The surface this binder covers on Aste57867_8984, a protein from the Saprolegniaceae, is made of helical segments and a neighboring loop, with acidic and basic side chains set among nonpolar ones. The binder is an 81-residue minibinder that meets it with its third and fourth helices and the loop between them. All structures here are models, and every effect on binding comes from calculation rather than experiment.

The target sequence, possibly a single domain of the protein: MADGLSILVSAPYGHTAVDVPTYDEVILIAGGIGITPMLNLVNQARLLGDASKKIHLHWAVRHPDELLCADSLMFSSPFPDNVHAKFYASSAPEAGSVMSETGDQVTFFRGRPNMDEILNNSQQFMGKRVCVLACGPPAMVRDAQIQARSVGLDFHKEVFLL

The starting binder: MSAEERIKELTRAYIESGYSKEAEKALLKALREEAASLKPDSEAFEEAHDLIEIFRNYAEGGRHEKAVGRVDALLEVFASQ

The two are predicted to dock like this:
């Protein structure tokens, strides 16, 4: 019951435990409301200020105004230097920005995140423990999982718990 | 011939042609036809159309082997229906 033991002792997020603090870099891939579990990690980075841990957030939505759904929780203060965020709107005809309630511009790229560019075996990740967490539409999660496996990155699917 | 067998045959032709645009168009057409046959507004319908767009983006970017990997994911979606 080796795999059953892993499942039975899983963290509160479902099927497996993810020991995020043991990684040097964390790549967060969120689609739509899948940003919700990622907010806790981003906000912990703000509070703890651990510059030795890099967080790369990629948040994809269909329509640009969906970026404002997390406005007060995500855009109420600047990201720390160790948190790098990119936003994507798949239905947008061009790159652009939306205005947050605090008056900050939230810039987005058109289209979907390019997993080949995000999840690679480049020199940036050489010799580091890198973790990929994804939560969002099934096609996006499949794309990220396939790419991460192809380049040897640890991949974890986050279940949106309600 | 089943839709699965047709898509597999078109995928092989895509690979064997050295990822020709002609074979790519034939494969894309078959994928779109099969996705259109799924129940509208179902999770499978949405996932299939998103995966087809991902396939197309990889193929246009010259990442043909990655595009083929998403055809395999599409076949899994179709088979679950």
């Amino acid at each position: 019951m080796a795999d059953g033991l892993s499942i039975l002792v899983s963290a509160p997020y479902g099927h497996t435990a993810v020991d995020v603090p043991t990684y040097d870099e964390v790549i967060l891939i969120a689609g739509g409301i899948g940003i919700t579990p990622m907010l806790n990690l981003v906000n912990q980075a703000r509070l703890l200020g651990d510059a030795s841990k890099k967080i790369h957030l990629h948040w994809a939505v269909r329509h640009p105004d969906e970026l404002l759904c997390a406005d007060s929780l995500m855009f109420s203060s600047p990201f720390p230097d160790n948190v790098h965020a990119k936003f994507y709107a798949s239905s947008a005809p061009e790159a652009g920005s939306v205005m947050s309630e605090t008056g900050d511009q939230v810039t987005f790229f058109r289209g979907r995140p390019n997993m080949d560019e995000i999840l690679n075996n480049s020199q940036q990740f050489m010799g580091k423990r890198v973790c990929v967490l994804a939560c969002g539409p099934p096609a996006m999660v499949r794309d990220a999982q396939i790419q991460a496996r192809s380049v040897g990155l640890d991949f974890h699917k986050e279940v949106f718990l309600l | 011939m089943s839709a699965e067998e047709r898509i597999k045959e078109l995928t092989r032709a895509y690979i064997e042609s050295g990822y020709s645009k002609e074979a790519e168009k034939a494969l894309l057409k078959a994928l779109r036809e099969e996705a259109a046959s799924l129940k509208p507004d179902s999770e499978a319908f949405e996932e299939a159309h998103d995966l087809i767009e991902i396939f197309r983006n990889y193929a246009e970017g010259g990442r043909h082997e990655k595009a083929v990997g998403r055809v395999d994911a599409l076949l899994e979606v179709f088979a679950s229906q």

At the outset, the binder's third helix lays Glu43, Glu47, Leu51 and Ile54 along the target's stretch from Pro138 to Asp143, while its Tyr58 hydrogen-bonds to Asp143. Salt bridges link binder Glu47 and Glu76 to target Arg142, binder Asp50 to target Arg112, binder Arg63 and Lys66 to target Asp116, and binder Arg70 to target Asp143. Each candidate alters the binder and is compared with the incumbent, the best design up to that point.

G69P, in the fourth helix, is predicted to strengthen binding. Glycine only grazes the target's Ile146, whereas the proline ring packs against it. Covering this nonpolar side chain plausibly outweighs both the strain proline can bring to a helix and the contacts lost elsewhere: binder Glu43 leaves target Pro138, and binder Lys66 gives up its hydrogen bond to target Gln147. The candidate becomes the incumbent.

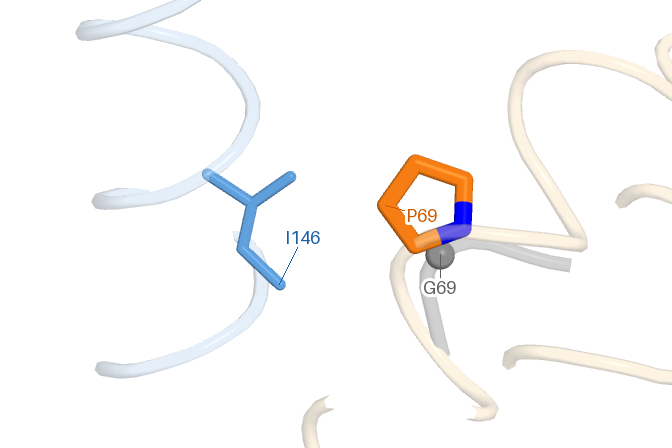
G69P beside the target's Ile146, with the old residue in gray, the new one in orange and the target in blue. Dashes in these pictures mark polar contacts in a single prediction; only those that persist from model to model count as bonds in the text.

For R32K+S80A, the predicted effect is positive. Neither position, in the second and fourth helices respectively, holds a steady contact with the target before or after, although binder Arg63 gains a salt bridge to target Glu117. The benefit may be indirect, since alanine suits a helix better than serine, but neither change is tested alone. Both are carried forward.

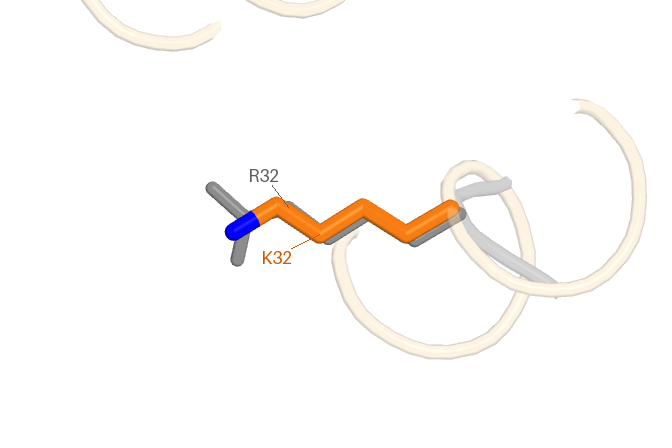
R32K, with no target residue close enough to be drawn.

L51V is predicted to weaken binding greatly. Leu51, in the third helix, rests against the target's Ala139 and Arg142, and with valine the model finds no reliable placement for the binder. Valine is shorter and branches next to the backbone, so it probably cannot fill the same space. Leucine stays.

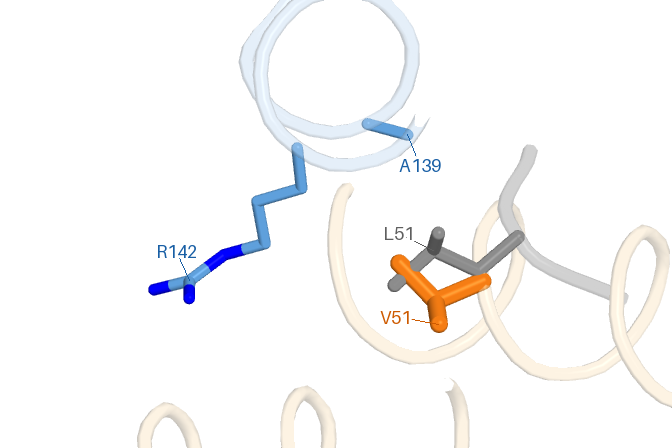
L51V with the target's Ala139 and Arg142.

H49N leaves predicted binding essentially unchanged. Although the position lies in the third helix, neither histidine nor asparagine makes a lasting contact with the target, which may explain the indifference. The incumbent stands.

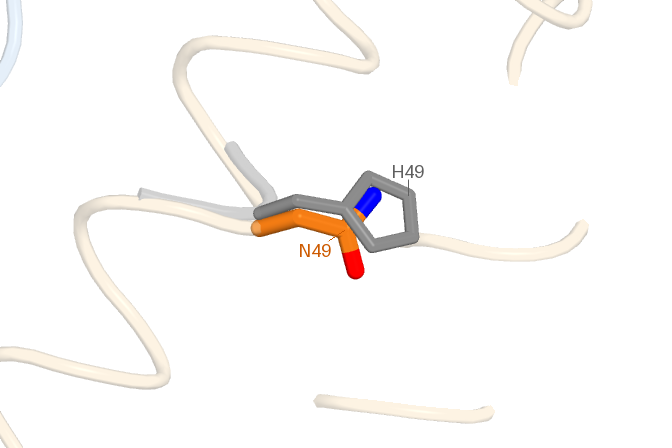
H49N, with no target residue within drawing distance.

The calculation strongly disfavors L51I. Where leucine packs on target Ala139 and Arg142, its isomer yields no dependable bound arrangement. Size and nonpolar character are preserved, so shape is the likely issue: isoleucine, like valine, branches at the beta carbon, while leucine spreads out farther from the helix. The change is dropped.

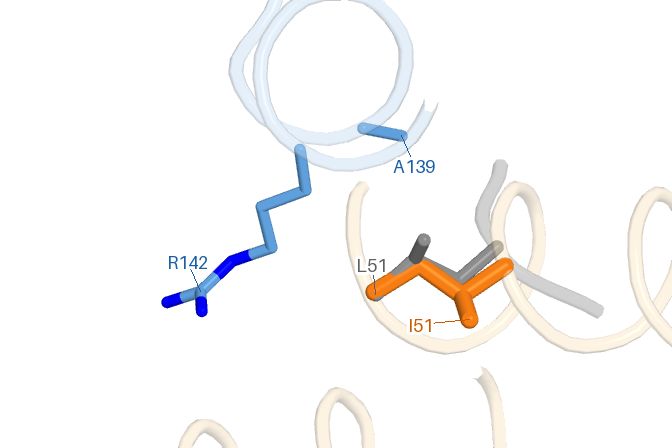
L51I next to the target's Ala139 and Arg142.

With R63Y, the design is predicted to bind worse. From the binder's loop, Arg63 hydrogen-bonds to target Asn114, lies against Asp116 and forms salt bridges with Asp116 and Glu117. Tyrosine still packs on Asp116 and hydrogen-bonds to Glu117, but the salt bridges and the link to Asn114 are gone. This acidic patch appears to prefer a positive partner, and arginine is retained.

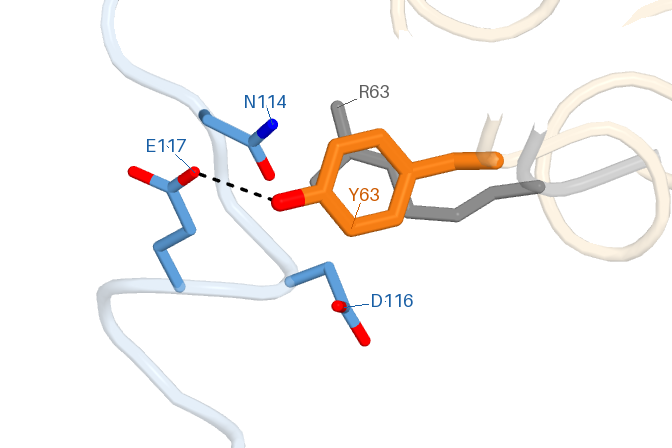
R63Y with the target's Asn114, Asp116 and Glu117.

Y58H has a large negative predicted effect. The incumbent's Tyr58 reaches from the third helix to hydrogen-bond with target Asp143, and the histidine version cannot be placed on the target with confidence. Histidine is also aromatic and can donate a hydrogen bond, but its shorter reach and smaller ring may make it a poor substitute. Tyrosine is kept.

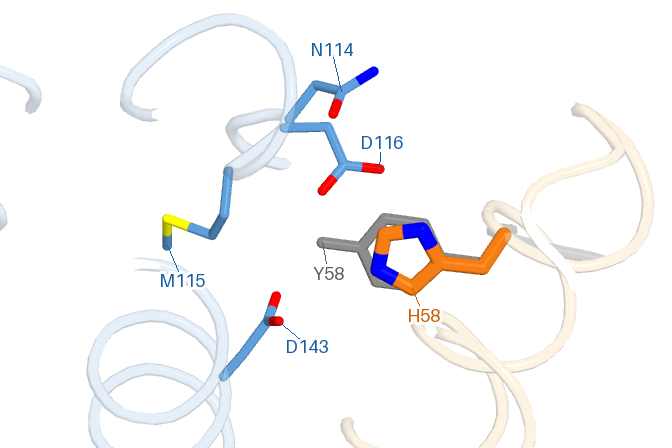
Y58H among the target's Asn114, Met115, Asp116 and Asp143.

E47K is predicted to bind far worse. Glu47, in the third helix, packs on target Pro138 and Ala139 and pairs with Arg142; with lysine, no convincing complex emerges. Reversing the charge would turn an attraction to Arg142 into a repulsion, which is the likeliest cause. The incumbent is unchanged.

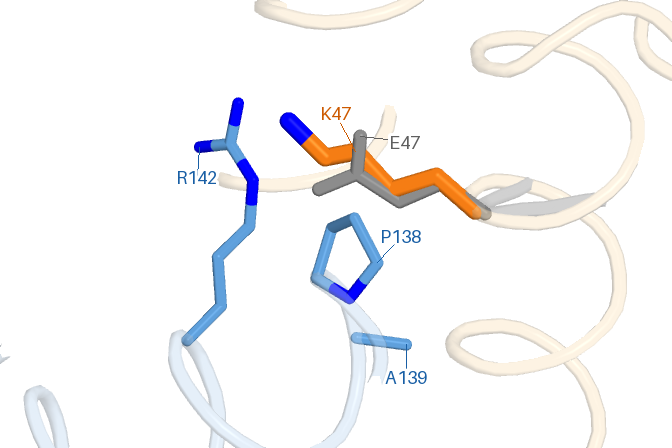
E47K laid onto the earlier design's pose, with the target's Pro138, Ala139 and Arg142.

L51Q+I54R is heavily disfavored by the calculation. In the incumbent these third-helix neighbors share the target's Ala139, with Leu51 also touching Arg142 and Ile54 touching Asp143. The candidate has no trustworthy binding geometry. Polar groups, one on a long charged side chain, probably fit badly over a small nonpolar residue, though the damage cannot be apportioned between the changes. Neither is adopted.

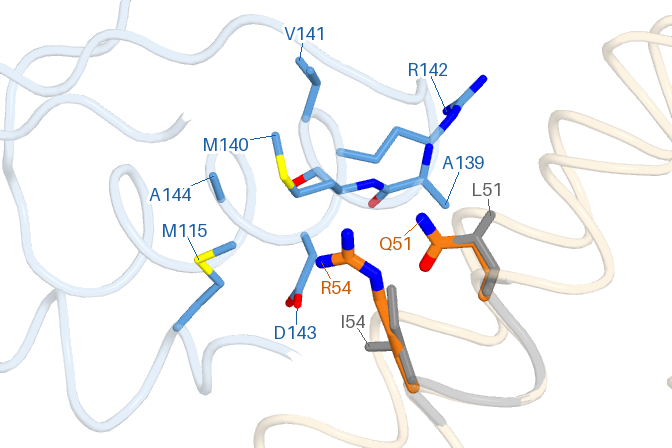
L51Q+I54R overlaid on the earlier design's pose, near target residues including Ala139, Arg142 and Asp143.

The calculation favors R70I. Arg70, in the fourth helix, forms a salt bridge with target Asp143, hydrogen-bonds to its backbone and packs on Ile146, whereas isoleucine only brushes those residues. Binder Arg63 also loses its salt bridge to target Glu117. The gains appear at binder Tyr58, which now packs on the target's Asp143 and Gln147 and hydrogen-bonds to the backbone of Asp116. One reading is that removing the long arginine lets the tyrosine settle more closely, so giving up a salt bridge can pay when a neighbor fits better. This candidate is the new incumbent.

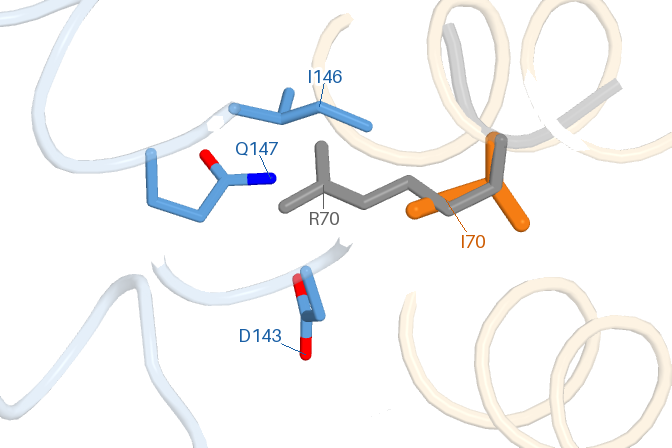
R70I with the target's Asp143, Ile146 and Gln147.

Y58R is predicted to weaken binding sharply. Tyr58 now packs against target Asp116, Asp143 and Gln147, with hydrogen bonds to Asp143 and the Asp116 backbone, and replacing it leaves the binder without a well-defined position. Arginine might seem a natural partner for the aspartates, but charge apparently cannot stand in for the fit of a rigid ring tipped with a hydroxyl. The change is set aside.

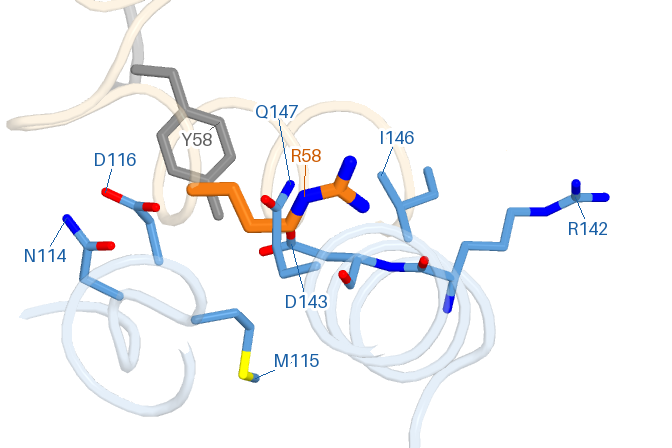
Y58R placed on the earlier design's pose, with target residues including Asp116, Asp143 and Gln147.

For Y58N, the predicted effect is strongly negative. Asparagine keeps none of tyrosine's packing or hydrogen bonds and has no steady contact with the target, presumably because it is too short. Nearby, binder Arg63 trades its salt bridge with target Asp116 for simple packing. Tyr58 remains.

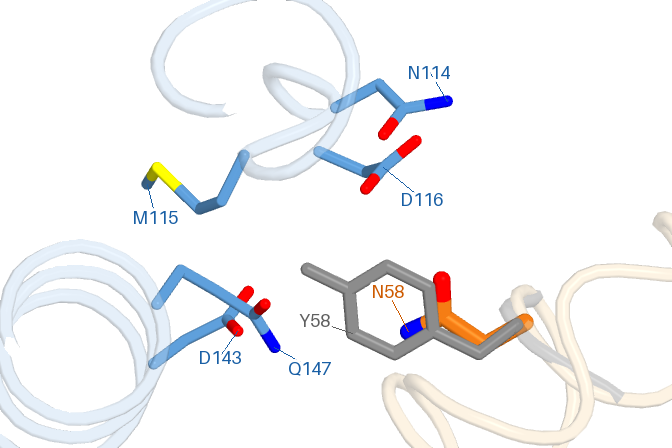
Y58N with the target's Asn114, Met115, Asp116, Asp143 and Gln147.

Y58H+A73G is predicted to bind much worse. Histidine hydrogen-bonds to target Asp143 and Gln147 but lacks tyrosine's packing and its bond to the Asp116 backbone. In the fourth helix, Ala73 lightly touches target Arg142 and Ile146, and glycine keeps only the slight contact with Arg142; binder Glu47 also stops packing on that arginine. Y58H alone fared badly on an earlier incumbent, so it may account for much of the loss, while the share due to glycine is unknown. Neither change is kept.

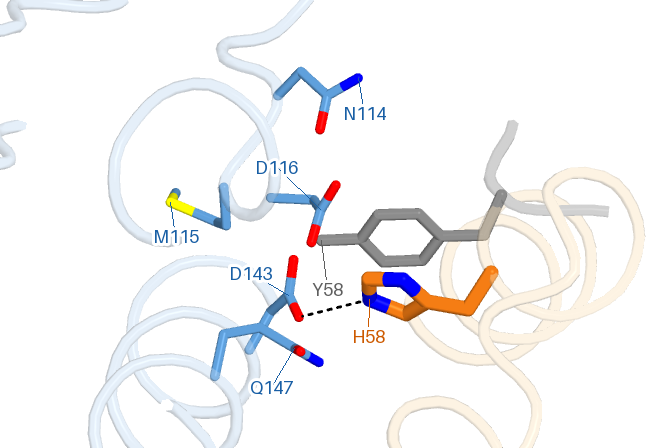
Y58H near target residues including Asp116, Asp143 and Gln147.

The calculation weighs heavily against Y58S+K66N. Besides the Tyr58 contacts, the incumbent has Lys66 in the fourth helix, which packs and forms a salt bridge with target Asp116 and hydrogen-bonds to Ser150. With both side chains shortened, the model settles on no reliable complex. The result agrees with the other replacements of Tyr58, so it says little about Lys66 itself. The incumbent holds.

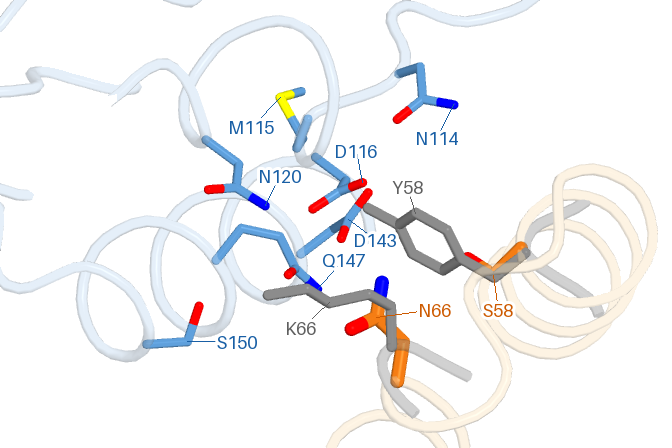
Y58S+K66N superimposed on the earlier design's pose, with target residues including Asp116, Asp143, Gln147 and Ser150.

E47M is predicted to weaken binding. Methionine preserves glutamate's packing on target Pro138, Ala139 and Arg142 but cannot form the salt bridge, and binder Leu51 loses its packing on Arg142. The penalty is smaller than that of E47K, suggesting an order of preference opposite this arginine: negative, then neutral, then positive. Glutamate stays.

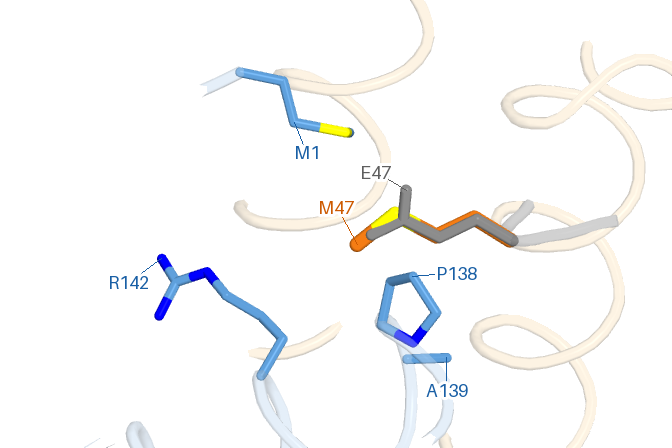
E47M with the target's Pro138, Ala139 and Arg142.

The best design overall carries R32K+G69P+R70I+S80A. It is predicted to bind far better than the starting binder, and its interface is modelled with confidence.

Its sequence: MSAEERIKELTRAYIESGYSKEAEKALLKALKEEAASLKPDSEAFEEAHDLIEIFRNYAEGGRHEKAVPIVDALLEVFAAQ

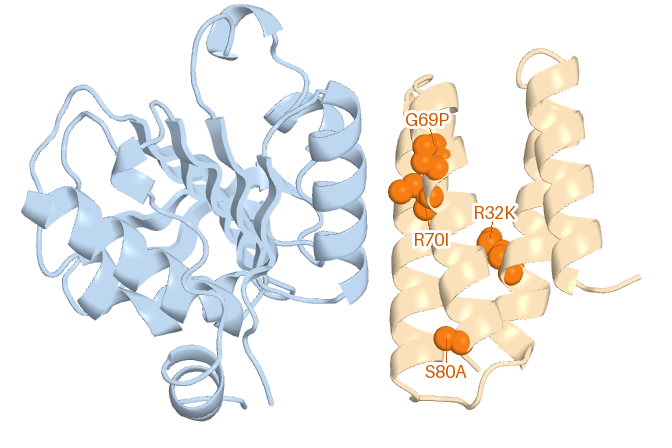
The whole final complex, with the target in pale blue, the binder in pale orange and the side chains that differ from the start as orange spheres.

On this target, the predictions favor an interface built on the binder's third helix. Position 58 calls for tyrosine, whose ring and hydroxyl span the target's Asp116, Asp143 and Gln147; histidine, arginine and asparagine all fall well short. Position 51 calls for leucine over target Ala139 and Arg142, with beta-branched substitutes to be avoided. Binder Ile54 extends that nonpolar patch, and making both positions polar is disfavored. In the fourth helix, the calculation prefers proline to glycine at 69, against target Ile146, and isoleucine to arginine at 70, apparently to the benefit of Tyr58.

Around these residues, the predictions favor complementary charges: glutamate at binder position 47 facing target Arg142, and arginine at 63 facing target Asp116. Binder Asp50, Lys66 and Glu76 also form salt bridges, to target Arg112, Asp116 and Arg142 respectively, though none is tested alone. Neutralizing position 47 or 63 carries a predicted cost, and a positive charge at 47 carries a large one.